# Mutating a nanobody against molybdopterin-guanine dinucleotide biosynthesis protein B

The target is molybdopterin-guanine dinucleotide biosynthesis protein B from a Candidatus Competibacteraceae bacterium, or possibly one domain of it.

Target sequence: MLLPAKTPVLGFVAPSGTGKTTLLKEVVRLLSEAGLRVGVIKQARDDFDLDRPGKDSYKLRKAGVERLLLASEKQSGLIIEQLEPHEPELTELLTLLDLEALDLVLVEGFRDCDFPKIELIRQSLATARYPVDPAIIAVATDSELTAGLATGLPKLDINQPVLVAEFIRDWMQQ

The binder is a nanobody (VHH) with this starting sequence: QVQLQESGGGLVQAGGSLRLSCAASGNSFSFISIGWYRQAPGKEREFVAAIGYYGKTIYADSVKGRFTISRDNAKNTVYLQMNSLKPEDTAVYYCASGSGDYWGQGTQVTVSS

Backbone model:
Amino acid sequence: MLLPAKTPVLGFVAPSGTGKTTLLKEVVRLLSEAGLRVGVIKQARDDFDLDRPGKDSYKLRKAGVERLLLASEKQSGLIIEQLEPHEPELTELLTLLDLEALDLVLVEGFRDCDFPKIELIRQSLATARYPVDPAIIAVATDSELTAGLATGLPKLDINQPVLVAEFIRDWMQQ
Amino acid sequence: QVQLQESGGGLVQAGGSLRLSCAASGNSFSFISIGWYRQAPGKEREFVAAIGYYGKTIYADSVKGRFTISRDNAKNTVYLQMNSLKPEDTAVYYCASGSGDYWGQGTQVTVSS
Repeated sequence: MLLPAKTPVLGFVAPSGTGKTTLLKEVVRLLSEAGLRVGVIKQARDDFDLDRPGKDSYKLRKAGVERLLLASEKQSGLIIEQLEPHEPELTELLTLLDLEALDLVLVEGFRDCDFPKIELIRQSLATARYPVDPAIIAVATDSELTAGLATGLPKLDINQPVLVAEFIRDWMQQ
Repeated sequence: QVQLQESGGGLVQAGGSLRLSCAASGNSFSFISIGWYRQAPGKEREFVAAIGYYGKTIYADSVKGRFTISRDNAKNTVYLQMNSLKPEDTAVYYCASGSGDYWGQGTQVTVSS
């Protein structure tokens, strides 16, 4: 068994409608422009499908292929069929990313998993906040008031992705 | 699905101790954080303590030094050791996952004077 990867893993957690994906997109852009090789894991809805009926790849999967690798000059994609459906484990997904090729993995979702996370809070959605989680290392918010959250956590402006990206870079040096 | 079940509640005299258990089961159970919350009659539910899978803990100020949260990952169980209990600790105690998506049904703790 390989030793745990040294590549840092950091989550973004928020209720629906908070703008989590919008912030993550901007943060990835900023970190990539700074030269970091960034991987992303996104927890998707159970009914997603990356492929379409009628394509050869789709036909091969429906004929019983468990792992399909599509490759071109510009990109490769791996589709793994979950023949026995189960909740994916974050540690399993991390092994698929080739962590030695990455400087950082950002995670959208996996709210229950114990790994470092930035919690996103908008005042307009305050009633949808998560319970206390010891894995939260910072809060990105549009509010000065974060009652009910642990004191002493760094507060970041959710509307300034540059500051969030800067925090992540500083966190990675720890 | 994750299922949480509390146990260990009961009646105890002030100054006494109880240990609550939160047994967790389900398909996607690895690596989750668990917290304890309590609700007294006529009051809002309040945070008590939380523990990550790797052992990081947070306590509410009202219970620091008296309560200890721990976990046994081999048994998928989180414990709340409650010492030096006071009548003010009387409440229904709930365990919950870090996301708040999964809650137990609660166990009653009653501390008599």

The site lies mostly in the target's loops. One stretch carries Arg111, Asp112, Cys113 and Asp114, while another sets Asp133 among the nonpolar Pro131, Val132 and Pro134. Nearby are Glu87, Glu89 and, in a helix, Thr91.

Numbering is sequential along each chain and follows no antibody scheme. Each round mutates the reference, the best design so far, and is compared with it. All structures and effects on binding are computed, not measured.

Round 1. Ile58→Met/Asp101→Ser ranks lower than the starting design. The binder's Ile58, in CDR2, rests against target Val132 and Pro134, and its Asp101, in CDR3, forms a salt bridge with target Arg111 while lying close to the like-charged Asp112. Serine would remove attraction and repulsion together, and methionine is more flexible than isoleucine. Either could matter, but the variant has no reliable pose to inspect.

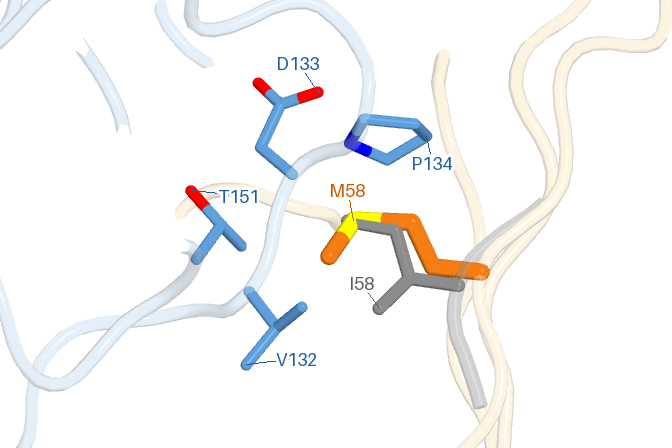
Ile58→Met near target Val132, Asp133 and Pro134, with the old side chain in gray, the new one in orange and target residues in blue. Each close-up shows one of several predicted models, with close polar atoms joined by dashes; only those that persist from model to model count as bonds in the text.

Round 2. Ser33→Tyr, in CDR1, is predicted to bind more weakly. Ser33 makes a backbone-to-backbone hydrogen bond with target Asp112 and also hydrogen-bonds to Asp133. A large ring may not fit where a small hydroxyl sat, although the variant's placement is too uncertain to show this.

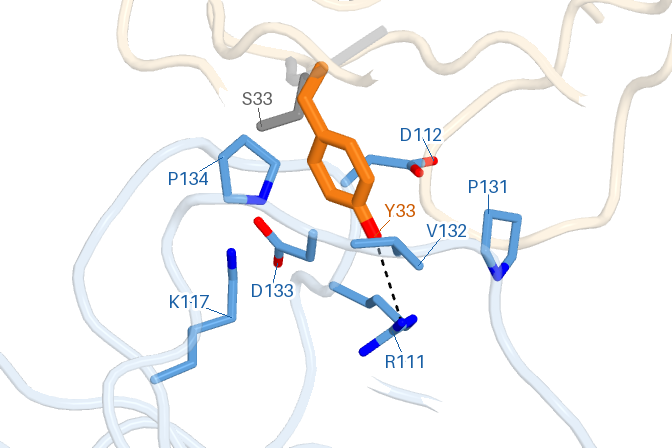
Ser33→Tyr with target Asp112, Asp133 and Pro134.

Round 3. Phe31→Met, also in CDR1, ranks about the same and is not carried forward. Like phenylalanine, methionine lies against target Thr91 and bonds through its backbone to that of Asp114, and it additionally reaches Cys113. An aromatic ring therefore seems dispensable here.

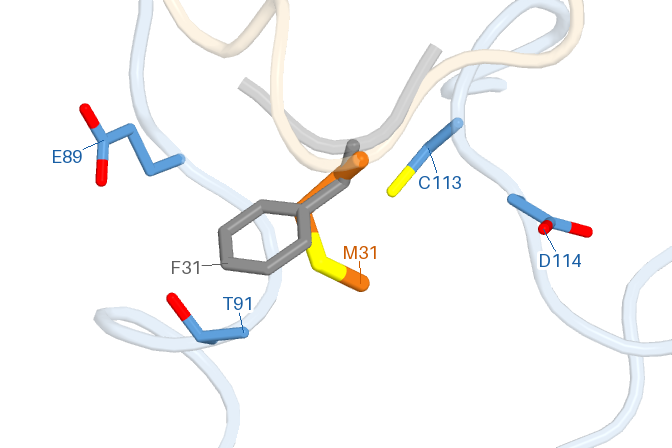
Phe31→Met with target Thr91, Cys113 and Asp114.

Round 4. The CDR2 pair Tyr54→Asn/Ile58→Lys is computed to be unfavorable. Binder Tyr54 leans on target Asp114 and hydrogen-bonds to it through the backbone. Asparagine offers less packing surface, and lysine would bring a charge to the target's nonpolar Val132 and Pro134. No dependable pose emerges, and the two effects cannot be separated.

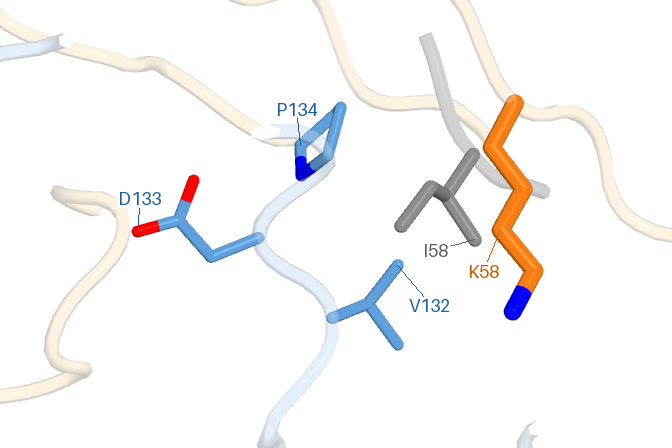
Ile58→Lys with target Val132, Asp133 and Pro134.

Round 5. With Tyr54→His/Ile58→Val, the design ranks lower. These milder mutations retain a ring and a branched hydrocarbon, but both shrink the side chain. Packing against target Asp114, Val132 and Pro134 may suffer, though the modelled complex is too doubtful to confirm it.

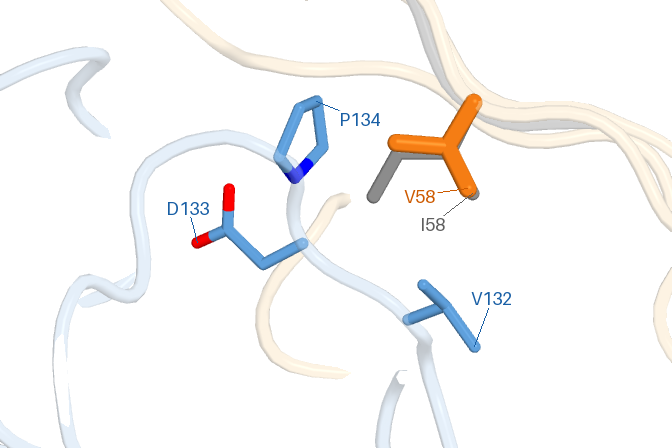
Ile58→Val with target Val132, Asp133 and Pro134.

Round 6. Weaker binding is predicted for Ser33→Gly/Tyr53→Arg. Glycine lacks the hydroxyl that reaches target Asp133, and arginine replaces a CDR2 tyrosine that contacts target Asp114 and bonds to it through the backbone. A positive charge might seem suited to this acidic surface, but any benefit appears outweighed in this pair, which cannot be placed with confidence.

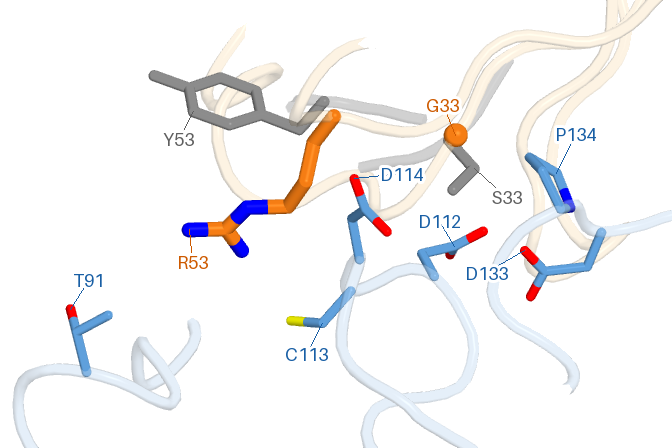
Ser33→Gly/Tyr53→Arg laid onto the earlier design's pose, with target Asp112, Asp114 and Asp133.

Round 7. Phe31→Ile ranks lower. Since methionine is tolerated against target Thr91, hydrophobicity alone is apparently insufficient. Isoleucine branches next to the backbone and might disturb the bond to target Asp114, a guess that the uncertain pose cannot test.

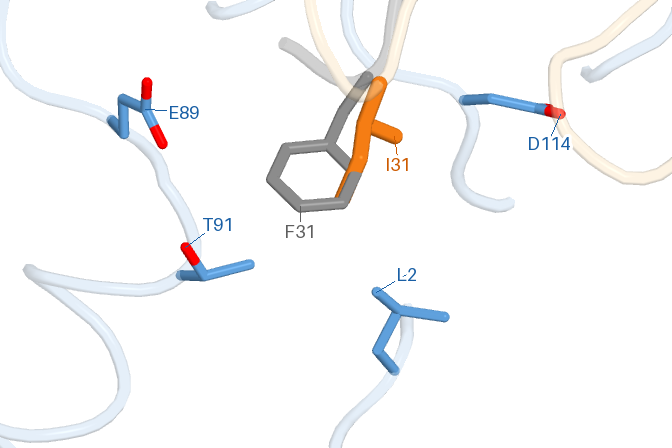
Phe31→Ile with target Glu89, Thr91 and Asp114.

Round 8. Gly100→Tyr, in CDR3, is computed to be unfavorable. The glycine only grazes target Pro131 and the variant has no trustworthy pose, so contacts do not explain the result. The loop may need glycine's small size or backbone freedom.

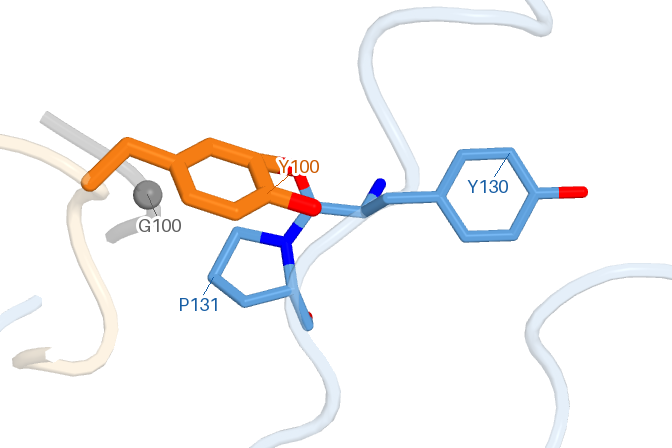
Gly100→Tyr with target Tyr130 and Pro131.

Round 9. Ile51→Trp/Ile58→Leu, both in CDR2, is predicted to bind more weakly. Binder Ile51 scarcely meets target Pro134, so tryptophan might disturb the nanobody's own packing, while leucine would reshape the contact with target Val132 and Pro134. The variant's position is unresolved, and neither mutation can be singled out.

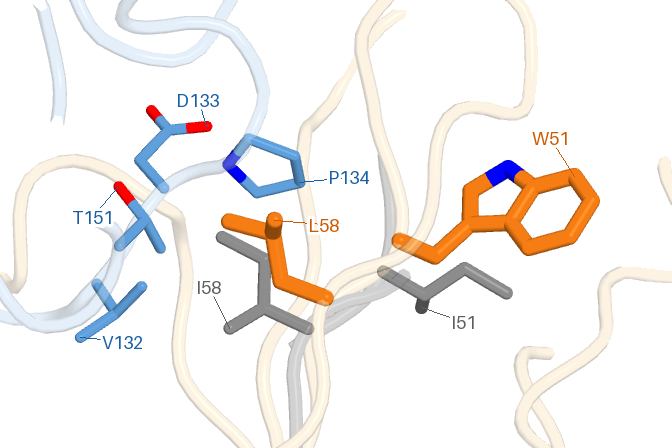
Ile51→Trp/Ile58→Leu with target Val132, Asp133 and Pro134.

Round 10. Tyr53→Ser/Ile58→Leu ranks lower, leaving the starting design as the reference. Serine removes the ring beside target Asp114, and again no reliable pose results. Leucine is shared with the previous round, but its partner mutations could equally account for both outcomes.

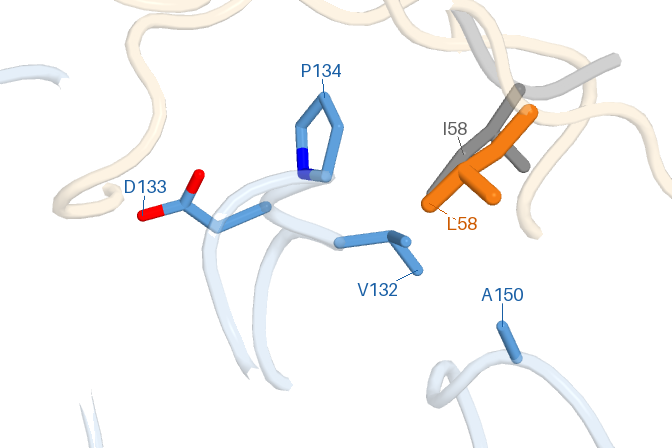
Ile58→Leu with target Val132, Pro134 and Ala150.

Round 11. Ser30→Gly/Ser99→Tyr ranks higher and becomes the reference. In CDR3, Tyr99 gives up serine's side-chain hydrogen bond to target Asp112 but keeps the backbone bond and the contact with Arg111. It adds packing against target Val13, Ala14 and Asp112, plus a hydrogen bond to the Ala14 backbone. Target Asp112 also gains a backbone bond from binder Gly100 and contact with binder Asp101. Position 30, in CDR1, only brushes target Glu89 before and after, so the visible gains cluster in CDR3, though this round isolates neither mutation.

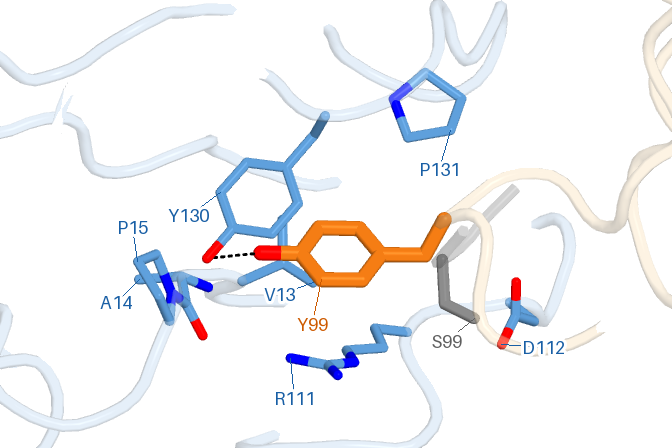
Ser99→Tyr with target Val13, Ala14, Arg111 and Asp112.

Round 12. The reversal Tyr99→Ser is predicted to bind more weakly, so tyrosine stays. Serine is too short to replace the ring's reach toward target Val13 and Ala14, and the pose becomes uncertain. Because Gly30 is retained, this comparison shows that tyrosine contributes in this version of the loop.

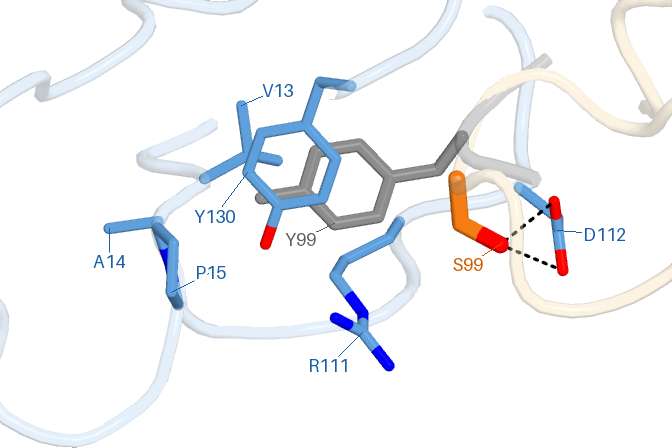
Tyr99→Ser with target Val13, Ala14, Arg111 and Asp112.

Round 13. Gly98→Pro, in CDR3, is computed to be favorable and joins Gly30 and Tyr99 in the reference. Proline, which has no backbone NH, loses glycine's hydrogen bond to target Asp112 and instead packs against Asp112 and Asp133. Binder Tyr99 leaves target Ala14 to contact and hydrogen-bond with Asp133, while binder Ser33 loses its bond to that aspartate. The new packing and a stiffer loop plausibly outweigh the losses.

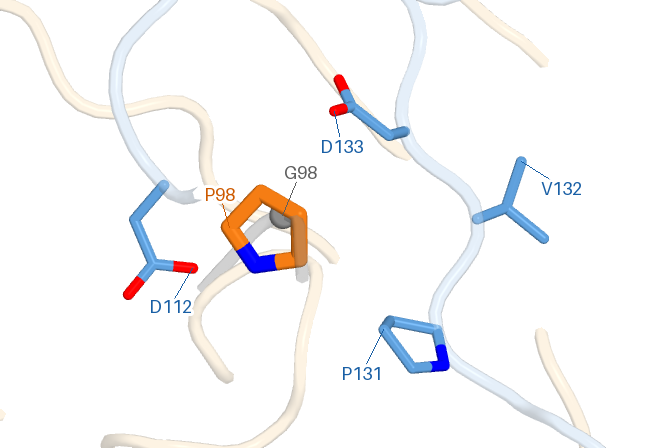
Gly98→Pro with target Asp112, Pro131, Val132 and Asp133.

Round 14. Tyr99→Glu ranks lower and is dropped. The backbone bond to target Asp112 survives, but tyrosine's contacts with Arg111 and Asp133 vanish, and a negative charge now sits near Asp112. Binder Pro98 gains packing and a backbone bond with target Arg111, yet binder Asp101 loses its salt bridge there. Binder Ile58 and Ser97 also stop packing against target Val132 and Asp112, respectively. Charge repulsion is a likely contributor.

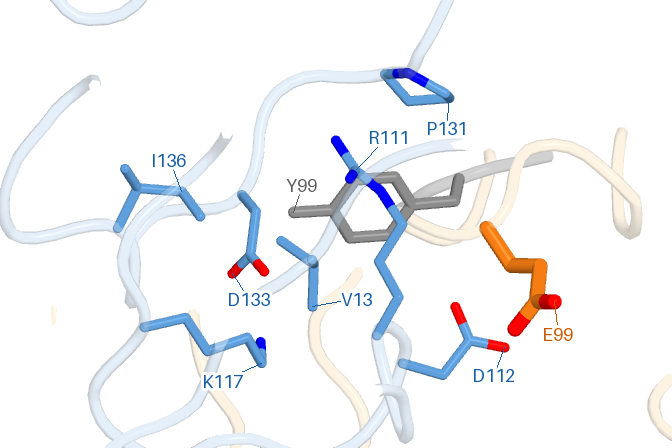
Tyr99→Glu with target Arg111, Asp112 and Asp133.

Round 15. Tyr99→Ser, now beside Pro98, is predicted to bind more tightly and becomes the reference. Serine hydrogen-bonds to target Asp112 through both backbone and side chain, and binder Pro98 gains packing and a backbone bond with target Arg111. Binder Phe31, Ile58 and Ser97 lose packing against target Met1, Val132 and Asp112, respectively. Glutamate produces most of the same shifts, so serine's advantage probably lies in offering Asp112 a neutral hydrogen-bond donor. The same mutation ranks lower in round 12, where position 98 is glycine, which suggests that proline changes what fits next door.

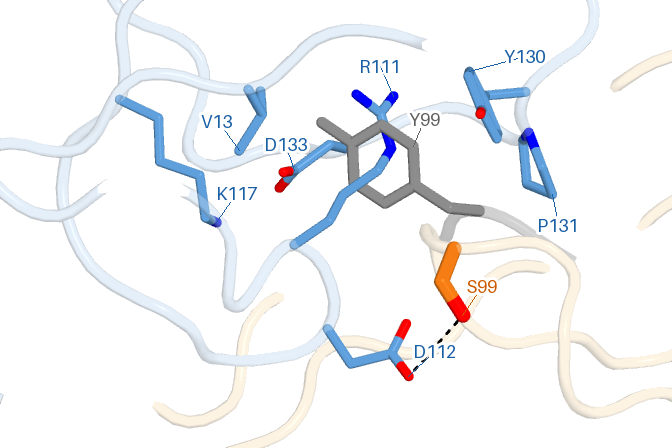
Tyr99→Ser with target Arg111, Asp112, Pro131 and Asp133.

The best design overall carries Ser30→Gly/Gly98→Pro and ranks far higher than the start, with a confidently predicted interface.

Final sequence: QVQLQESGGGLVQAGGSLRLSCAASGNSFGFISIGWYRQAPGKEREFVAAIGYYGKTIYADSVKGRFTISRDNAKNTVYLQMNSLKPEDTAVYYCASPSGDYWGQGTQVTVSS

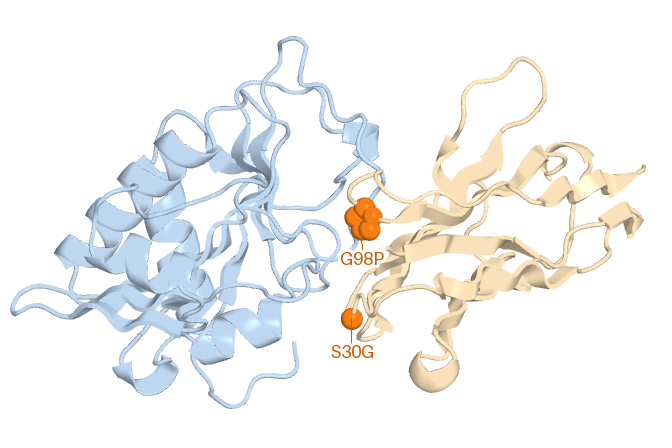
The whole final complex, with the target in pale blue, the binder in pale orange and the Ser30→Gly/Gly98→Pro changes as orange spheres.

The predictions favor a binder that meets the target's acidic loop with backbone hydrogen bonds and small hydroxyl groups. Binder Ser33, Ser97 and Ser99 bond to target Asp112, with Ile32 packed against it, while proline at 98 contacts target Arg111, Asp112 and Asp133. Position 99 favors serine beside that proline but tyrosine beside glycine, so a mutation is worth retesting once its neighbor changes. Gly30 has no separately established benefit.

Around this center, the predictions favor keeping aromatic and nonpolar side chains. Binder Tyr53 and Tyr54 cover target Asp114, and binder Tyr37, Phe47, Ala50 and Ile58 cover target Pro131, Val132 and Pro134. Support for positions 53, 54 and 58 comes only from paired mutations, and 37, 47 and 50 are untested. Position 31 accepts phenylalanine or methionine against target Thr91. The choices to avoid are isoleucine at 31, a bulky tyrosine at 33 or 100, and a negative charge at 99 beside target Asp112.